# Mutational analysis of a minibinder against an ArsR family regulator

The target is a bacterial DNA-binding transcriptional regulator of the ArsR family.

Target sequence: MEALLDDHVDAMFQALADRTRRDIVRRVMVEELSVSELADSYEMSFAGVQKHVAVLERAGLVSKQRVGRAQIAHVEISAIRTVSSMLSELEGVWSARVERIDGLLAQDGPEVDENKEQSCLSSKPPTTNIP

Starting binder sequence: QNRRSSERDRIDRARLMRFFDLVDRFERLIRENLPGRHRERLLRAIEEFDLEGLIEAADEAEEILERARRRRQ

Modelled complex:
Amino acid sequence: MEALLDDHVDAMFQALADRTRRDIVRRVMVEELSVSELADSYEMSFAGVQKHVAVLERAGLVSKQRVGRAQIAHVEISAIRTVSSMLSELEGVWSARVERIDGLLAQDGPEVDENKEQSCLSSKPPTTNIP
Amino acid sequence: QNRRSSERDRIDRARLMRFFDLVDRFERLIRENLPGRHRERLLRAIEEFDLEGLIEAADEAEEILERARRRRQ
């Protein structure tokens, strides 16, 4: 497949390459927050958070709206729809890869000694729960 | 129309949330389970954040872990 992603879509994904920016988007998707309120949640300066929000805004993922003296950040619905559309084709493939890695690590885990052989983790669901 | 639009928005947001969680989980798996040289290279591949590149990074991580397991066996 050679169809290049749109430069716009590429820019959106590049803006999401940073964990902090993903978390900012995650928060703004569920509620409107001022940049100041976002900054309270991170171990960085207000200017640092503003820089992240600016990257998201430049990519079209977030916009700021002034309400009084506050800058309220909210997601751009069209950008969320675009990213979701791209993910709908690849999410399953990506998830399957990560699940296979989890399976490998479970076979390699130290639990082999304690719970006998757990070479097939799908056939032996864990029975331990809340302490 | 607003009802269908709102439901679509909820679905789209949920998919994005799941993707973010999956990327964060994969990054953690790399940090916790791969040796340093491979760890740094694969984390850089995640920072490039290309969807096909992410699939390739997962495939490479799986191969590295498989090889390490075979050597211990």

Every structure and binding outcome described here is a computational prediction, and none comes from experiment.

## 1. R3Q + L22A

The variant R3Q + L22A scores above the starting design and becomes the incumbent. Both mutations lie in the binder's first helix, where position 3 makes no lasting target contact with either side chain. Leu22 rests against target Trp94, Ser95 and Val98, whereas alanine reaches only Trp94. A smaller residue may let the helices settle together more easily, although neither mutation is tested alone.

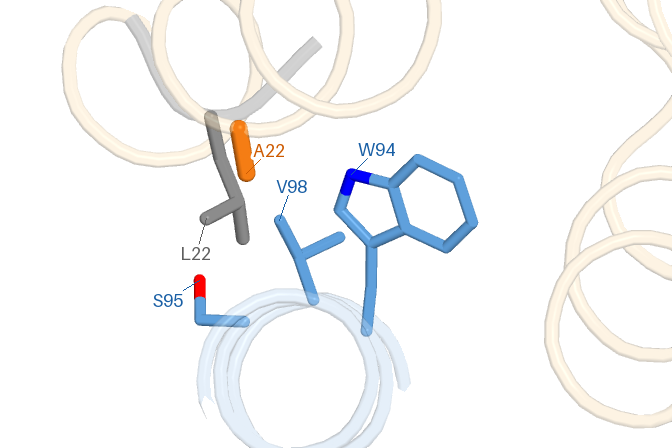
The L22A site beside target Trp94, Ser95 and Val98, with the old side chain gray, the new one orange and target residues blue. Here and below, any dashes link polar atoms that lie close in one sampled model; the discussion ignores those that don't recur across predictions.

## 2. D21Y + L29N

D21Y + L29N scores level with the incumbent and is not retained. Tyrosine at binder position 21 gives up a salt bridge to target Arg26 and finds no replacement. Further along the first helix, Asn29 preserves leucine's contacts with target Ile101 and Leu105 and hydrogen-bonds to Asp102. Either both changes are mild or their effects cancel.

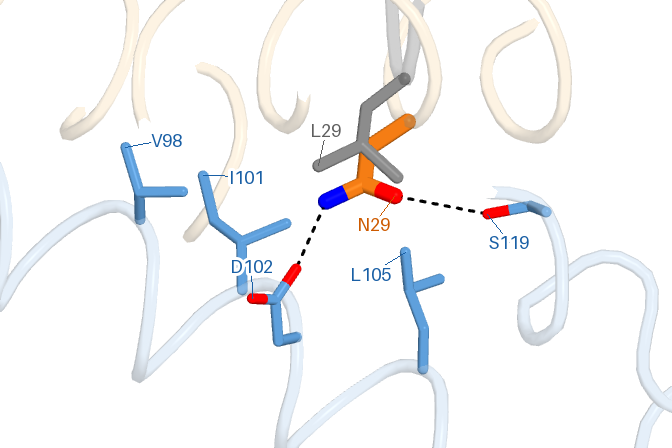
L29N with target Val98, Ile101, Asp102 and Leu105.

## 3. E47M + E62K

With E47M + E62K, the design scores far below the incumbent. Position 47, in the binder's second helix, only grazes the target before and after. In the third helix, Lys62 lies against target Arg100 and Leu104 but loses glutamate's salt bridge to Arg100. Placing a positive charge beside that arginine is the likelier cause of the decline.

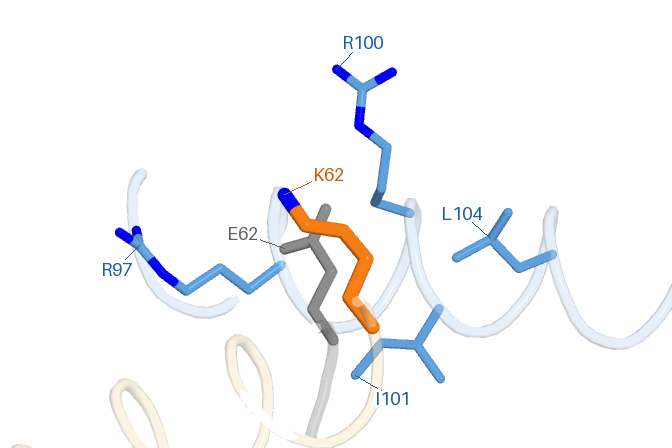
E62K with target Arg97, Arg100, Ile101 and Leu104.

## 4. R15L + L51I

R15L + L51I also scores far below the incumbent. Binder Arg15 hydrogen-bonds to both the side chain and backbone of target Ser84 while lying along Leu87, Ser88 and Glu91. Leucine keeps the latter contacts but cannot supply those bonds. In the third helix, Ile51 retains contact with target Leu87 and Leu90 and adds Phe13, so the loss at Ser84 is the more evident liability.

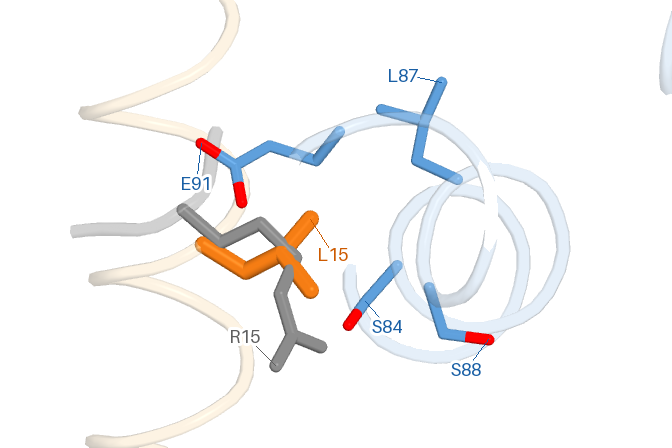
R15L with target Ser84, Leu87, Ser88 and Glu91.

## 5. R25Q + F49W

Combining R25Q + F49W gives a variant that scores far below the incumbent. Binder Arg25 touches target Val98 and pairs with Asp102, while the shorter, neutral glutamine holds neither. Phe49, in a binder loop, contacts target Phe13, Leu16, Ala17 and Arg22, of which tryptophan keeps only Ala17. The larger ring may fit poorly, but either loss could account for the result.

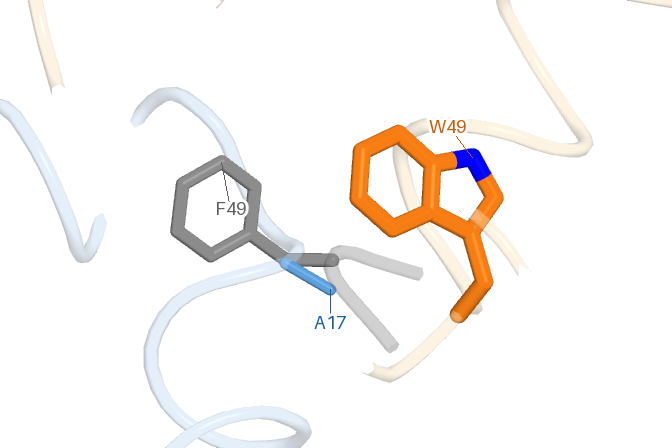
F49W near target Ala17, with the old binder superimposed on the new pose.

## 6. F49G + E62F

The pair F49G + E62F scores below the incumbent and is set aside. Glycine removes the binder loop's aromatic contacts and merely brushes target Gln14. Phe62 trades the salt bridge with target Arg100 for packing against Arg100, Ile101 and Leu104. In this background, the added nonpolar contact apparently fails to offset the losses.

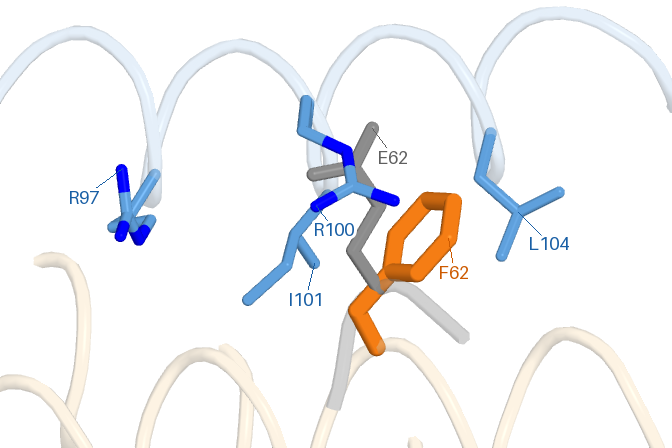
E62F with target Arg97, Arg100, Ile101 and Leu104.

## 7. R13P + L29Y

R13P + L29Y scores far below the incumbent and yields no reliable model of the complex. In the incumbent, binder Arg13 hydrogen-bonds to the backbone of target Met29, and binder Leu29 meets Ile101, Asp102 and Leu105. Proline could disrupt the first helix and tyrosine could crowd its site, but neither explanation can be checked against contacts.

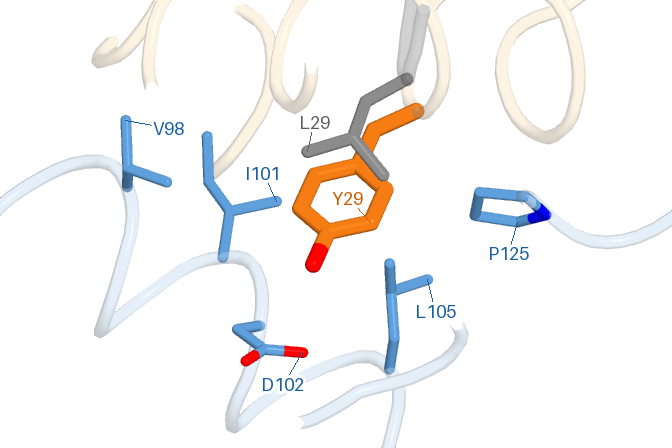
L29Y with target Val98, Ile101, Asp102 and Leu105.

## 8. R15A + I55K

The variant R15A + I55K scores far below the incumbent. Alanine at binder position 15 loses the hydrogen bonds to target Ser84 and hardly reaches the surrounding surface. In the third helix, Lys55 abandons isoleucine's packing on target Leu90 and Val93 and brings a positive charge close to Arg97. Both mutations plausibly contribute.

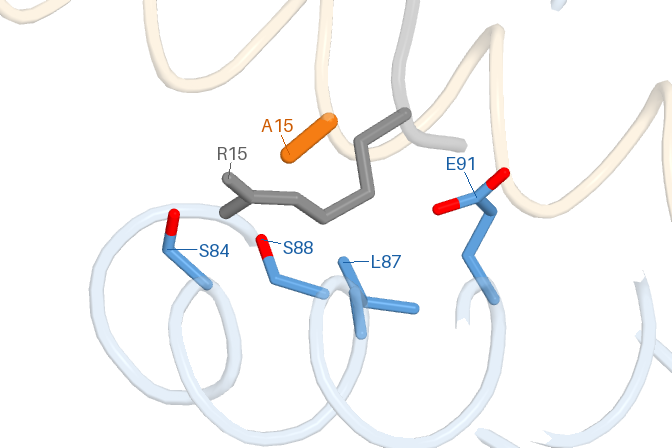
R15A with target Ser84, Leu87, Ser88 and Glu91.

## 9. R25F + F26W

For R25F + F26W, the design scores far below the incumbent, and its placement on the target is uncertain. Phenylalanine cannot reproduce the salt bridge from binder Arg25 to target Asp102. Binder Phe26 normally sits against target Trp94, Val98 and Ile101, where tryptophan may be too bulky. Without a dependable structure, these reasons remain conjectural.

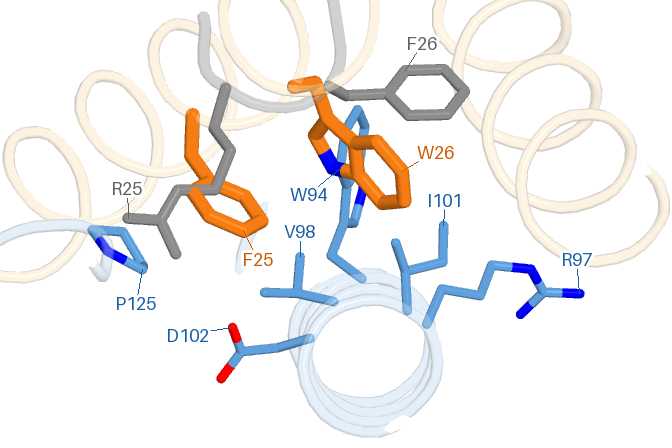
R25F + F26W with target Trp94, Arg97, Val98, Ile101 and Asp102.

## 10. F20M + D24E

Although chemically conservative, F20M + D24E scores far below the incumbent. Binder Met20 retains phenylalanine's contacts with target Leu16, Arg22 and Val25 and adds Arg26, though a flexible chain may fill this site less well than a ring. Binder Asp24 touches target Arg19 and forms salt bridges with Arg22 and Arg26, while glutamate keeps only Arg26. Side-chain length may therefore matter as well as charge.

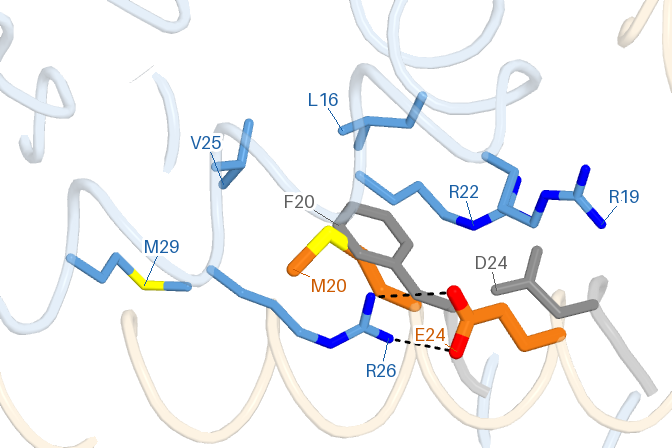
F20M + D24E with target Leu16, Arg19, Arg22, Val25 and Arg26.

## 11. V23T + R28D + L54M

V23T + R28D + L54M scores above the incumbent and replaces it. In the binder's first helix, Thr23 preserves valine's contact with target Arg22, and its hydroxyl allows a hydrogen bond to Trp94. Arg28 has no stable partner, whereas Asp28 forms a salt bridge with target Arg19, as binder Glu27 now also does. In the third helix, Met54 packs against target Trp94 just as leucine does. The new polar interactions offer a reasonable explanation, but the credit cannot be divided.

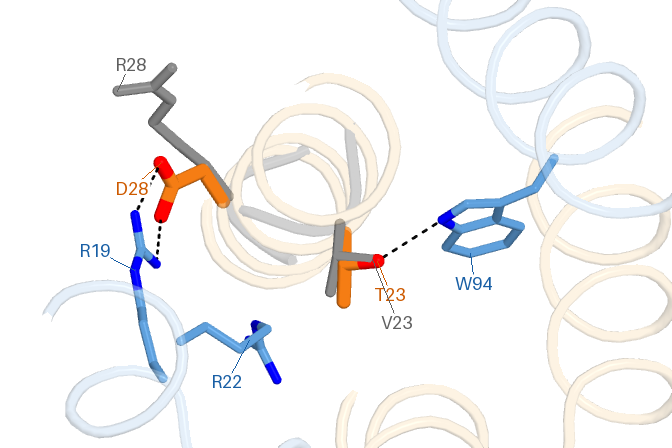
V23T + R28D with target Arg19, Arg22 and Trp94.

## 12. L29I + I55V

L29I + I55V scores about the same as the incumbent, which stays in place. Binder Ile29 meets target Ile101 and Leu105 as leucine does. Binder Val55 keeps target Val93 and exchanges Trp94 for Arg97. Both sites appear to accept modest changes in aliphatic shape.

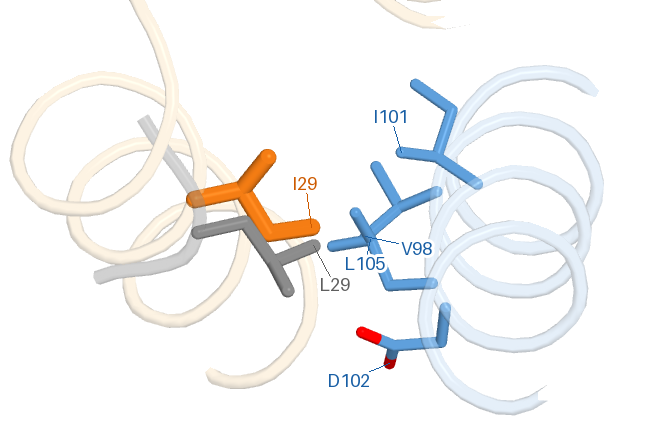
L29I with target Val98, Ile101, Asp102 and Leu105.

## 13. F49G + E62F

Applied to the current incumbent, F49G + E62F scores above it and is carried forward. Binder Phe62 again gives up the salt bridge to target Arg100 while covering Arg100, Ile101 and Leu104. Gly49 sheds the contacts of phenylalanine, and binder Phe19 and Ile46 now reach target Phe13 and Ala17, respectively.

The same pair scores below the incumbent in variant 6, so its effect appears to depend on the mutations from variant 11. Binder Phe49 has already lost contact with target Arg22 in this background, which may make it cheaper to remove.

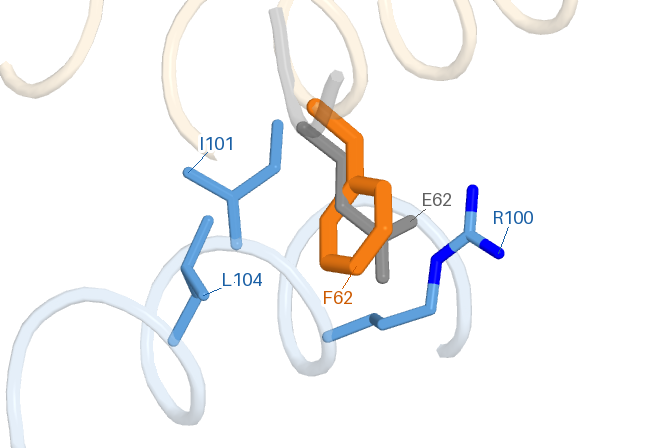
E62F with target Arg100, Ile101 and Leu104.

## 14. R25N + L65W

With R25N + L65W, the variant scores below the incumbent. Binder Asn25 still touches target Val98 but loses arginine's salt bridge to Asp102. In the third helix, Trp65 extends leucine's packing on target Leu105 to include Ile101. This added contact may be insufficient to compensate for the missing charge pair.

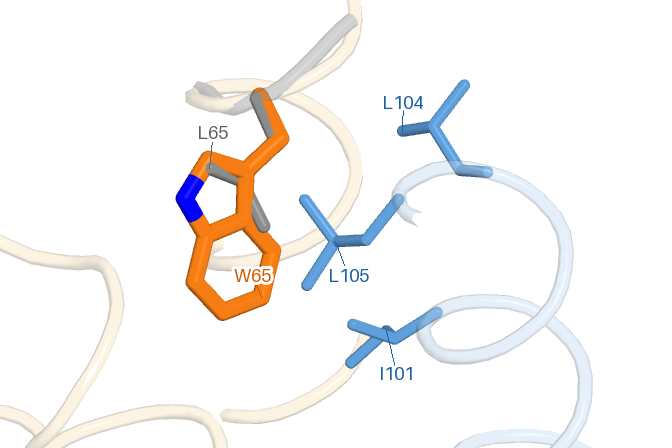
L65W with target Ile101, Leu104 and Leu105.

## 15. T23V + M54L + F62E

The triple reversion T23V + M54L + F62E scores far below the incumbent. Binder Val23 still touches target Trp94 but cannot hydrogen-bond to it, while Leu54 packs there as methionine does. Binder Glu62 regains the salt bridge to target Arg100 and loses Leu104. The result supports Thr23, Met54 and Phe62 as a group in this background, without isolating any one.

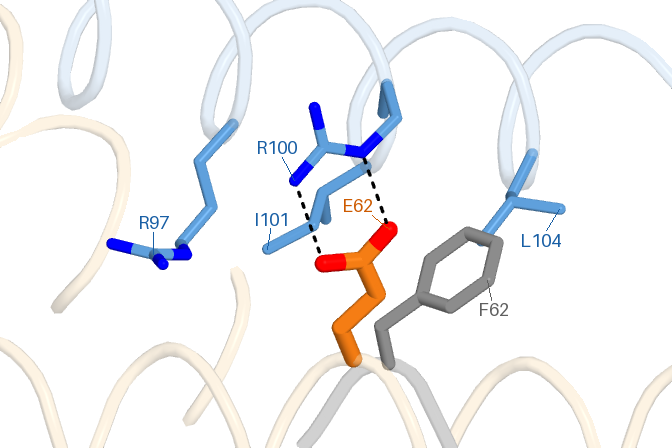
F62E with target Arg97, Arg100, Ile101 and Leu104.

## 16. D12A + R13A

D12A + R13A scores on a par with the incumbent and is not adopted. Early in the binder's first helix, Ala12 bonds to target Ser84 through its backbone in place of aspartate's contacts. Ala13 loses arginine's hydrogen bond to target Met29 and scarcely touches it. Both side chains seem dispensable, which suggests that variant 7 suffers from proline or tyrosine more than from the absence of Arg13.

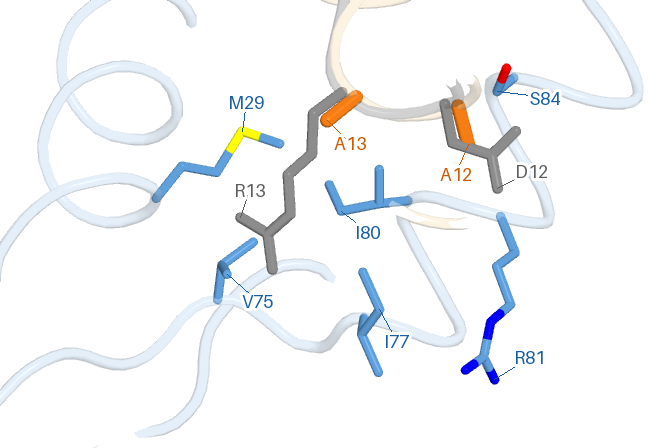
D12A + R13A with target Met29, Ile80, Arg81 and Ser84.

## What the predictions favor

The best design is variant 13, which carries R3Q + L22A + V23T + R28D + F49G + L54M + E62F. It scores far above the starting design, and its interface is predicted with confidence.

Final binder sequence: QNQRSSERDRIDRARLMRFFDATDRFEDLIRENLPGRHRERLLRAIEEGDLEGMIEAADEAFEILERARRRRQ

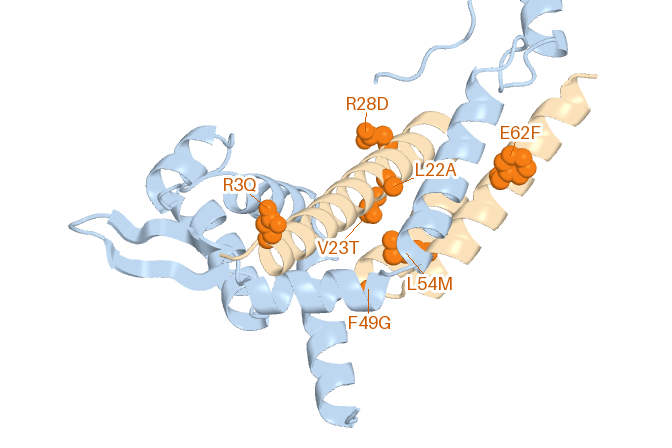
The final complex, with the target pale blue, the binder pale orange and side chains that differ from the start as orange spheres.

The predictions favor nonpolar coverage of the target helix running from Leu87 to Leu105. Binder Phe19, Phe26, Met54 and Ile55 gather around target Trp94, and binder Thr23 adds a hydrogen bond to it. Binder Leu51 covers target Phe13, Leu87 and Leu90, while binder Phe20 packs against target Leu16, Val25 and Met29. Alanine suffices at binder position 22. Phenylalanine at 62, paired with glycine at 49, is favored only once Thr23, Asp28 and Met54 are present.

Around this core, the preferred charges complement the target. Acidic residues at binder positions 24, 27 and 28 face target Arg19, Arg22 and Arg26. Binder Arg15 bonds to target Ser84 and binder Arg25 to Asp102, and every variant replacing either arginine scores below its incumbent, though always with a second mutation. Binder positions 12, 13, 21 and 29 appear more tolerant.

The changes to avoid, each inferred from combined mutations, are lysine near target Arg97 or Arg100, proline within the first helix, tryptophan at binder position 26 or 49, and joint replacement of Phe20 and Asp24.